# Redesigning a minibinder for nicotinamide-nucleotide adenylyltransferase

The starting design is a 76-residue minibinder with four helices, set against nicotinamide-nucleotide adenylyltransferase from Thermoplasmata. Its fourth helix lays large hydrophobic side chains on the target, its first adds a pair of tyrosines, and the middle two meet mostly charged surface. All structures and binding changes here come from computer prediction, not from experiments.

Target sequence: MNALFIGRFQPFHNGHLKVIEEASKHYKIIIIGIGSSQYSNTIENPFSDIERKFMIDKTLKERKIKNYKIIFIPDIHNPPKWVDHVLTIFSDFDIVLSNNDFTGKLFSEKGFIVKKTLLYNKERYSGKIIRNKIMKNEMWEELVPKEVFNFIKSKNGEERIRSLSR

Starting binder: GYYELFKRIVKVLGEDWVEEMADRLELAKDDKEKKEVEKEVKKEMKKKGYTDDEWFTFMWFLSNSAFVIQNIRLKQ

This is the structural model for those sequences.
């Protein structure tokens, strides 16, 4: 069985990694859907779809996780058509991994099995926490994989985020 | 459309208040905290006469809120 995991990954963080590491042990292929893929260089979406993909690829390669595919899911702002939109992009999955009850309900109403991740209630990682720490020049290194930290540093991504907040 | 409905609800409930709800959703540490926000939004929407379907639409956008709030701010 293949599983779909959708997130924005702004940036990819340790909470996301824990989900993918666990899912890679149970599913044939993990489809990683980069949501809101059309946006970049904004306060809430500082990194492009390709930058987000690069950070995920580097992290998973380092962990020797190979059973995944990355797809891009641009927003369409239409909840009743959301699932069909995803299916036109990629349809070869059986399970949806989501802690967003509203997105999960849309998939379940279309007949998909939706599972919450085991770490949902115990994880405090979020892209907003990380972006806020960067804006305030606070420590954020421990919240993300080293490959993500190194990428953001190498692209002057901290200043990109701070500049967008001004 | 559905996005226009979302934007109208944001204005009815107040941009600052909705942003606070979106922040609480994103920063929630567990399902209990998420459910508290969802219930509080539902309560306020019911006071304004919105249906459960409209609440679901609003919460779907709000739970993916990073874009939607940014779009509200940028479009003035």
């Amino acid at each position: 069985m293949n599983a779909l995991f959708i997130g924005r990954f702004q940036p990819f963080h340790n909470g996301h990694l824990k989900v993918i590491e666990e899912a890679s042990k149970h599913y044939k292929i993990i489809i990683i859907g980069i949501g809101s893929s059309q946006y970049s260089n904004t306060i809430e979406n500082p990194f492009s779809d390709i930058e987000r993909k690069f950070m995920i690829d580097k992290t998973l390669k380092e962990r020797k996780i190979k059973n995944y595919k990355i797809i891009f899911i641009p927003d369409i702002h239409n909840p009743p058509k959301w699932v069909d939109h995803v299916l036109t992009i990629f349809s070869d999955f059986d399970i949806v991994l989501s802690n967003n009850d509203f997105t999960g309900k849309l998939f379940s109403e279309k007949g998909f099995i939706v599972k919450k991740t085991l770490l949902y209630n115990k994880e405090r990682y979020s892209g907003k926490i990380i972006r806020n720490k960067i804006m305030k020049n606070e420590m954020w290194e421990e919240l993300v994989p080293k490959e993500v930290f190194n990428f953001i540093k190498s692209k002057n991504g901290e200043e990109r985020i701070r500049s967008l907040s001004r | 459309g559905y996005y226009e409905l979302f934007k109208r609800i944001v204005k009815v409930l107040g941009e600052d208040w909705v942003e606070e709800m979106a922040d609480r959703l994103e920063l929630a540490k567990d399902d209990k905290e998420k459910k508290e926000v969802e219930k509080e939004v539902k309560k306020e929407m019911k006071k304004k006469g919105y249906t459960d379907d409209e609440w679901f639409t609003f919460m779907w956008f709000l739970s993916n809120s990073a874009f939607v709030i940014q779009n509200i701010r940028l479009k003035q």

The binder's Trp55, Phe56, Met59 and Trp60 gather around the target's Phe102, while its Asp23, Asp31 and Lys35 form salt bridges with target Lys128, Lys116 and Asp101, respectively. Each mutant is made from the running best and compared with it.

1. What happens with Lys34 to Arg and Val68 to Gly? Lys34, in helix 3, rests against target Tyr120, while Val68, in the tail after helix 4, has no steady partner. Predicted affinity is higher, and both changes stay. Arg34 only grazes target Asn99 and Leu119, but the Gly68 backbone hydrogen-bonds to target Ser36, and binder Glu26 gains a bond to target Ser126. Glycine's flexibility may help the tail settle, though either change could be responsible.

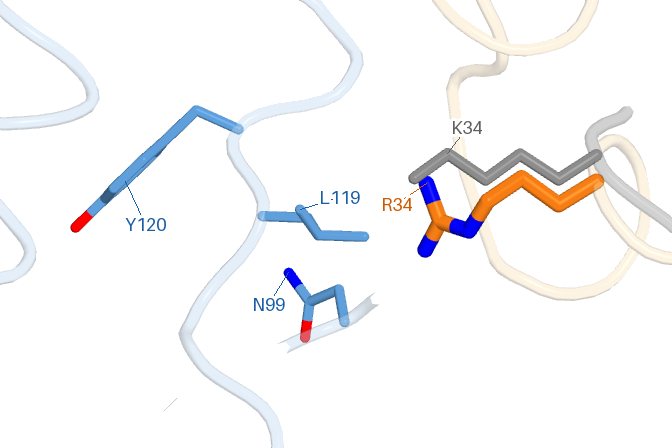
Lys34 to Arg near target Asn99, Leu119 and Tyr120, with the old side chain gray, the new one orange and target residues blue. The close-ups each come from a single predicted structure, whose polar contacts are dashed; the discussion ignores those that don't recur across predictions.

2. How does helix 4 take Phe56 to Val, Thr57 to Met and Phe67 to Val? Phe56 covers target Phe102, Lys105 and Leu106, Thr57 skims target Pro79, and Phe67 meets target Trp82 and Ser36. The mutant has lower predicted affinity. Val56 reaches only Phe102, Met57 adds nothing, and Val67 touches target Asp75 and Trp82. Shrinking the aromatic rings probably buries less hydrophobic surface.

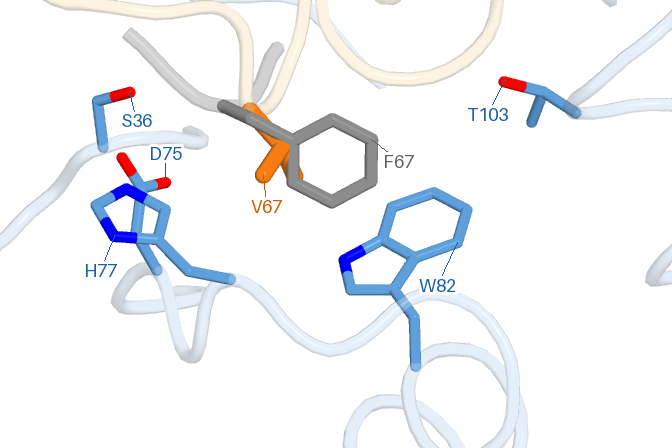
Phe67 to Val, with target Ser36, Asp75 and Trp82.

3. What about Asp31 to Gln with Phe61 to Gly? Asp31, in helix 3, pairs with target Lys116, and Phe61, in helix 4, lies against target His77 and Pro79. Predicted affinity is much lower. Gln31 trades the salt bridge for a hydrogen bond to the target's Asn99 backbone, and Gly61 makes no lasting contact. Glycine removes the ring and may also loosen the helix, though the blame could be shared.

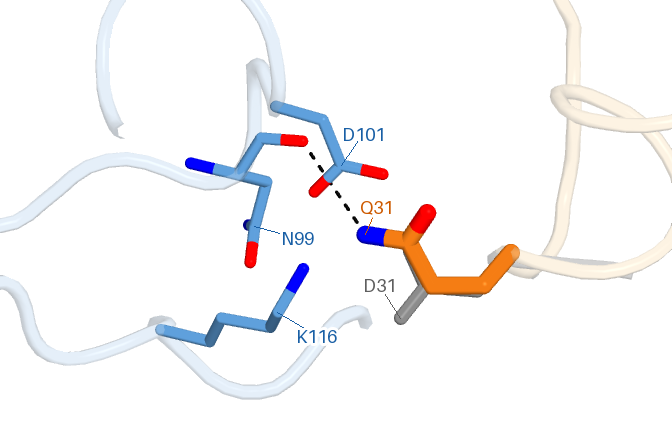
Asp31 to Gln, with target Asn99, Asp101 and Lys116.

4. What do Phe61 to Ser and Ala66 to Glu do? Phe61 sits on target His77 and Pro79, and Ala66, further along the helix, on target Ile6. Here predicted affinity is lower. The binder shifts position, Ser61 loses the ring's contacts, and Glu66 just brushes target Gly7 and Arg8. Either the missing ring or a bulky charge replacing alanine could explain it.

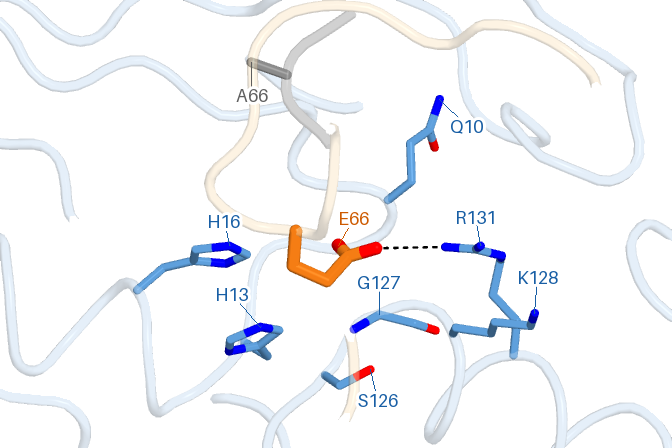
Ala66 to Glu, with the old binder laid onto the new pose near target Gln10, His13, His16 and Lys128.

5. How do Glu26 to Leu and Phe67 to Val fare? Glu26, in helix 2, bonds to target Ser126 and touches Lys128; Phe67 contacts target Trp82 and Ser36. Predicted affinity is about the same, so the running best stands. Leu26 still leans on Ser126, while Val67 and the binder's Gly68 backbone engage target Asp75. The new contacts may offset the lost ones, and position 67 seems not to need a ring.

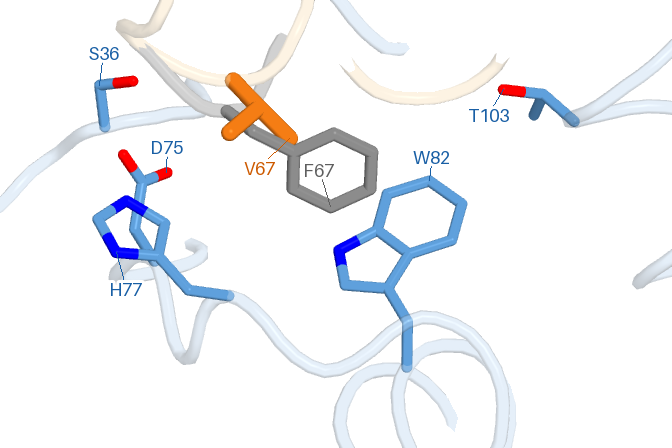
Phe67 to Val beside target Ser36, Asp75, His77 and Trp82.

6. What follows from Met59 to Asn and Ile69 to Val? Met59, in helix 4, presses on target Phe102, and the tail's Ile69 scarcely reaches target Glu44. The result is far lower predicted affinity. Asn59 still meets Phe102, and Val69 has no steady partner. A polar amide is probably a poor substitute for methionine against an aromatic ring, although its effect is not isolated.

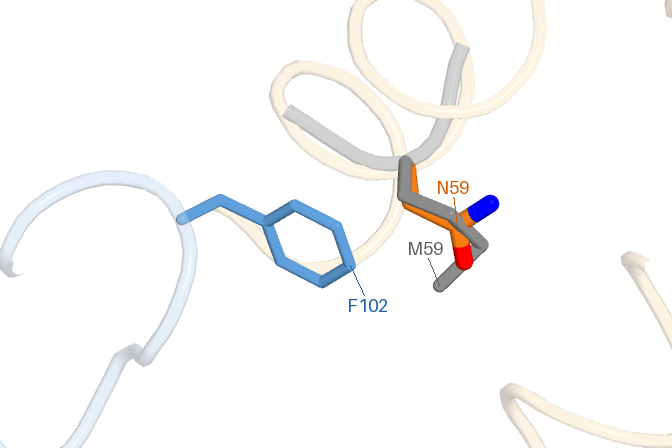
Met59 to Asn beside target Phe102.

7. And Asp23 to Ser with Ser63 to Lys? Asp23, in helix 2, pairs with target Lys128, while Ser63, in helix 4, hydrogen-bonds to target Asn100. Predicted affinity comes out much lower. Ser23 hardly reaches Lys128, and Lys63 lies on target Phe102 without the serine's bonds. Losing a salt bridge while putting a long, charged side chain beside the hydrophobic cluster is a plausible cause.

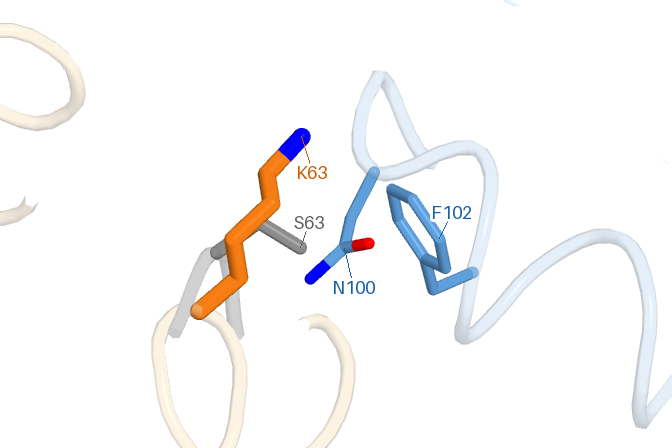
Ser63 to Lys, with target Asn100 and Phe102.

8. What comes of Glu26 to Asp and Gln70 to Gly? Glu26 contacts target Ser126 and Lys128, and the tail's Gln70 hydrogen-bonds to target Thr42. With higher predicted affinity, this becomes the running best. Asp26 keeps the Ser126 bond and adds one from its backbone to target Lys122, while binder Glu19 now pairs with Lys128. Gly70 only skims target Glu44. The shorter acid may seat helix 2 better, or the tail may benefit from more freedom.

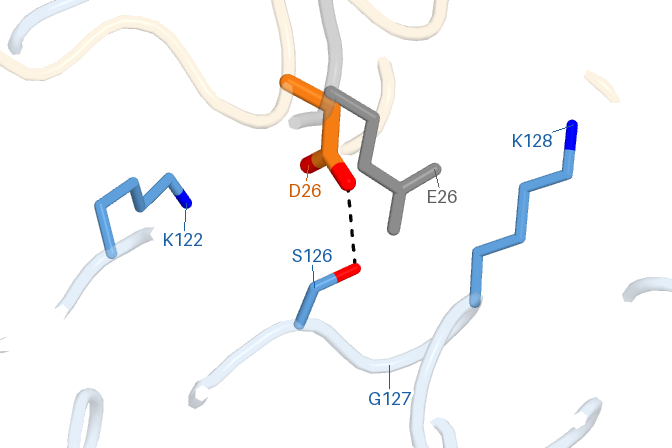
Glu26 to Asp among target Lys122, Ser126 and Lys128.

9. How does helix 3 respond to Asp31 to Glu and Glu38 to Arg? Both original acids sit near the like-charged target Asp101, with Asp31 bridging to target Lys116 and Glu38 touching target Phe102. Predicted affinity is lower. Glu31 keeps its bridge and Arg38 forms one with Asp101, but binder Lys35 loses its own, and binder Arg34 lets go of target Asn99. The new charge pair seems to disturb the surrounding network.

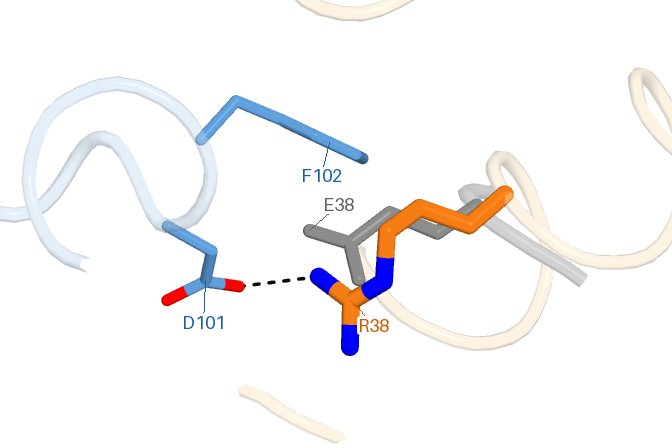
Glu38 to Arg, with target Asp101 and Phe102.

10. What of Glu38 to Lys with Asn64 to Met? Glu38 rests on target Asp101 and Phe102, and Asn64, in helix 4, lightly touches target Asn100 and Thr103. This pair also gives lower predicted affinity. Lys38 bridges to Asp101 and Met64 reaches target Trp82, but binder Arg34 and Lys35 lose the same partners as before. The repetition suggests that a positive charge at position 38 competes with its neighbours.

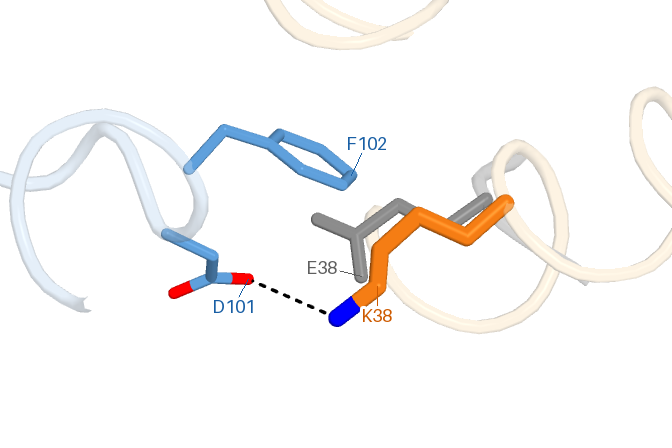
Glu38 to Lys, with target Asp101 and Phe102.

11. Where do Phe56 to Val and Ile69 to Leu lead? Phe56 spans target Phe102, Lys105 and Leu106, while Ile69 now grazes target Ser36 and Asp75. They lead to lower predicted affinity. Leu69 sits much as isoleucine did, but Val56 is left with a faint touch on Phe102. As in mutant 2, losing the ring at position 56 is the likely cost.

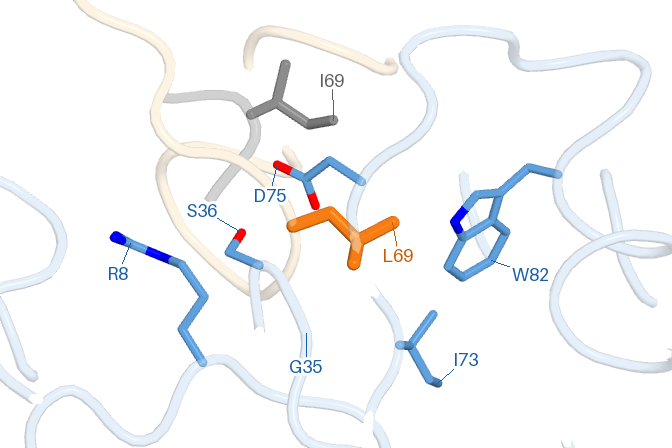
Ile69 to Leu, with the old binder laid onto the new pose near target Ser36, Asp75 and Trp82.

12. What is the effect of Ala28 to His, Trp60 to Tyr and Asn64 to Thr? Loop residue Ala28 skims target Leu119 and Lys122, Trp60 nestles among target Pro79, Trp82, Phe102 and Leu106, and Asn64 brushes target Asn100 and Thr103. Predicted affinity is essentially unchanged, and none is kept. His28 settles on Leu119, Thr64 behaves like asparagine, and Tyr60 exchanges Phe102 for Thr103. Another large aromatic can apparently serve at position 60.

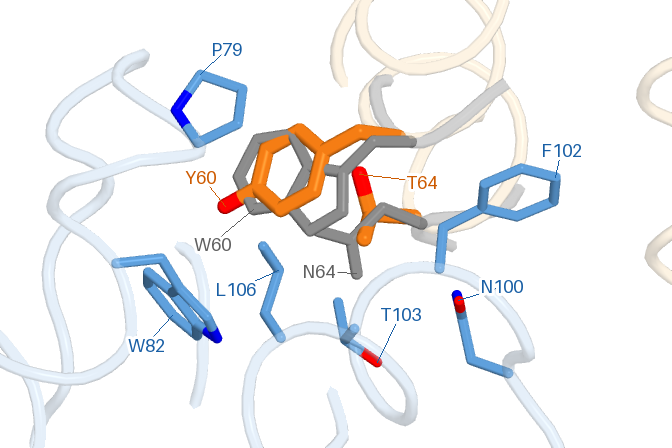
Trp60 to Tyr and Asn64 to Thr, with target Pro79, Trp82, Phe102 and Thr103.

13. How about Lys35 to Arg and Phe67 to Leu? Lys35, in helix 3, pairs with target Asp101, and Phe67 leans on target Trp82. Predicted affinity holds about level, leaving the running best in place. Arg35 preserves the salt bridge, though close to target Lys116, and Leu67 turns to target Asn100. Both keep their general chemistry, which may be why so little happens.

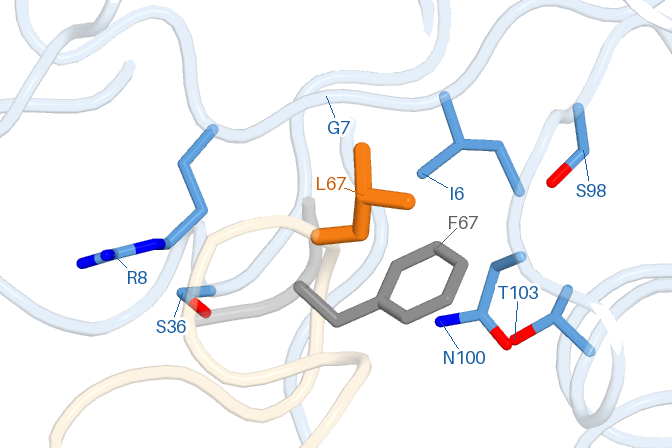
Phe67 to Leu near target Ile6, Ser36, Asn100 and Thr103.

14. What do Tyr2 to Trp, Asp26 to Gln and Ala28 to Phe bring? Tyr2, in helix 1, lies along target Asn78, Pro79 and Pro80; Asp26 bonds to target Lys122 and Ser126; Ala28 grazes target Leu119 and Lys122. Predicted affinity is far lower. Trp2 keeps the same partners and Phe28 meets Leu119, but Gln26 gives up both bonds to rest on target Lys128. That loss may matter, as may the added bulk of the rings.

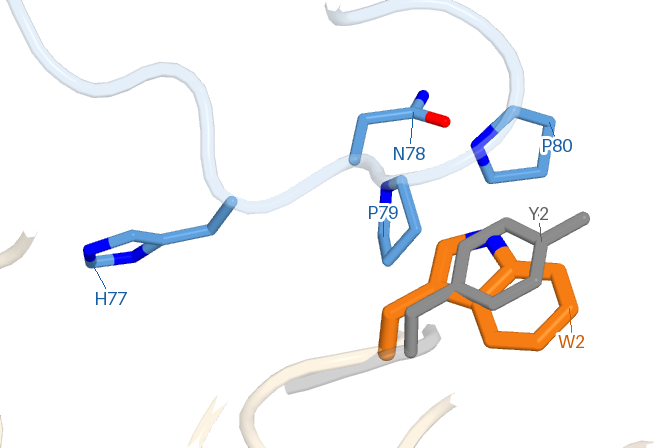
Tyr2 to Trp beside target Asn78, Pro79 and Pro80.

15. What happens with Ser65 to Arg, Gly70 to Gln and Ile72 to Val? Ser65, late in helix 4, just reaches target Arg8, Gly70 skims target Glu44, and the tail's Ile72 has no regular partner. Predicted affinity is higher, and all three carry forward. Arg65 forms a salt bridge with Glu44, which Val72 brushes. The restored Gln70 now lies against target Asp75 and Trp82 and bonds to the Ile76 backbone. Together they probably anchor a loosely held stretch.

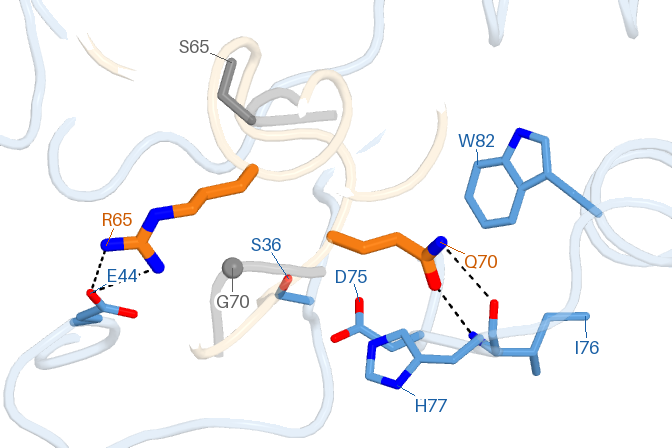
Gly70 to Gln and Ser65 to Arg, with the old binder laid onto the new pose near target Glu44, Asp75, Ile76 and Trp82.

16. How do Glu19 to Thr and Asp31 to Asn play out? Glu19, in helix 2, pairs with target Lys128, and Asp31 with target Lys116. The mutant's predicted affinity is lower. Neither replacement keeps its bridge, and binder Asp26 leaves target Lys122 and Ser126 for Lys128. The acids may jointly hold the middle helices in register against these lysines.

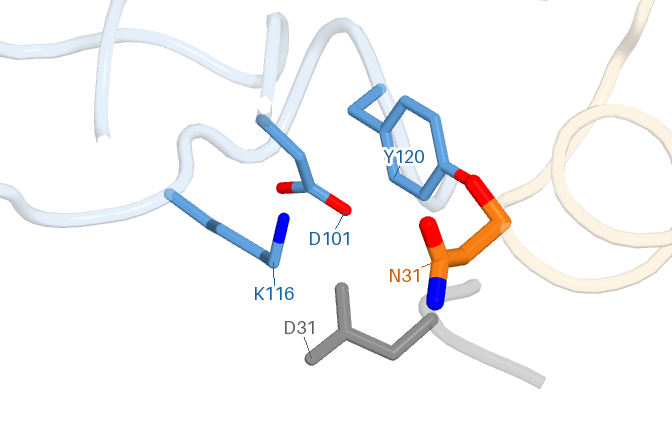
Asp31 to Asn, with target Asp101, Lys116 and Tyr120.

17. And Asp23 to Asn with Lys35 to Gly? These residues form salt bridges with target Lys128 and Asp101, respectively. Predicted affinity hardly moves, and the running best stays. Asn23 holds Lys128 through a hydrogen bond, while Gly35 loses contact. Both bridges seem dispensable, perhaps because binder Glu19 also serves Lys128 and because exposed charge pairs often contribute little.

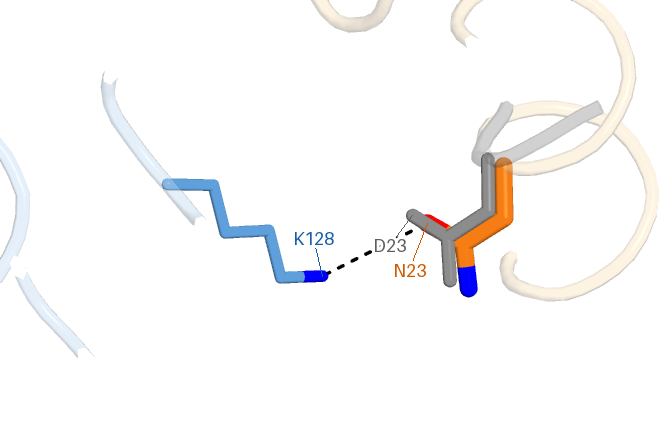
Asp23 to Asn beside target Lys128.

18. What results from Arg34 to Gln and Ile69 to Glu? Arg34 bonds to the target's Asn99 backbone but sits near its positive Lys116, and Ile69 now rests on target Ile6 and Trp82. Predicted affinity is higher, so both are kept. Gln34 retains the Asn99 bond, adds one to target Asp101 and sheds the charge. Glu69 hydrogen-bonds to target Ser98, Asn100 and Thr103, as binder Ser63 and Asn64 lose their bonds to the latter two. Less repulsion and a better polar fit could both contribute.

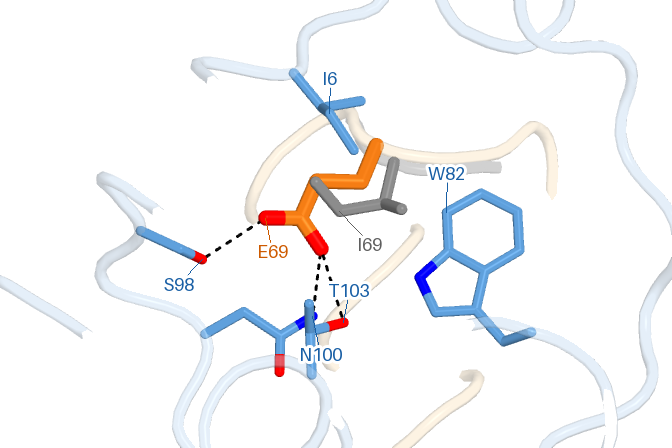
Ile69 to Glu among target Ile6, Trp82, Ser98, Asn100 and Thr103.

Mutant 18 is the overall best, with far higher predicted affinity than the start and a confidently modelled interface. It carries Glu26 to Asp, Lys34 to Gln, Ser65 to Arg, Val68 to Gly, Ile69 to Glu and Ile72 to Val.

Final binder: GYYELFKRIVKVLGEDWVEEMADRLDLAKDDKEQKEVEKEVKKEMKKKGYTDDEWFTFMWFLSNRAFGEQNVRLKQ

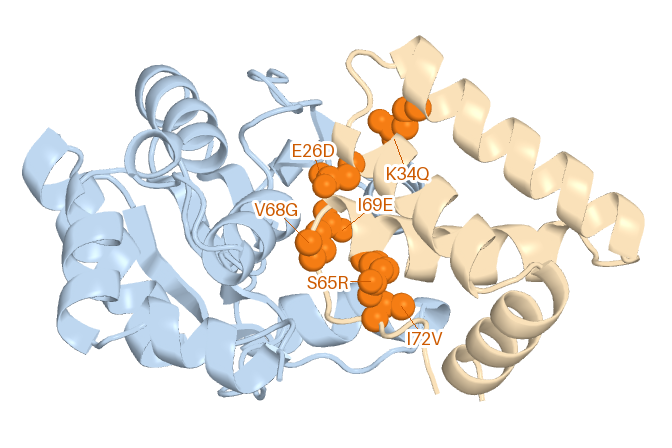
The final complex, with the target pale blue, the binder pale orange and side chains that differ from the start as orange spheres.

So what does this target want? The changes came in groups, so lessons about single positions are inferences. The predictions favor a hydrophobic face on binder helix 4: Phe56 and Met59 against target Phe102, a large aromatic at position 60, and Phe61 over target His77 and Pro79. Binder position 67 accepts smaller hydrophobic residues.

Around that core, they favor acids at binder positions 19, 26 and 31 facing the target's lysines, and a neutral hydrogen-bonding residue at 34. Toward the tail, they favor Arg65 opposite target Glu44, a flexible Gly68, Glu69 among target Ser98, Asn100 and Thr103, and Gln70 reaching the target's backbone. They argue against small or polar residues at binder positions 56, 59 and 61, and against positive charges at 63 or 38, even though the latter offers a new salt bridge.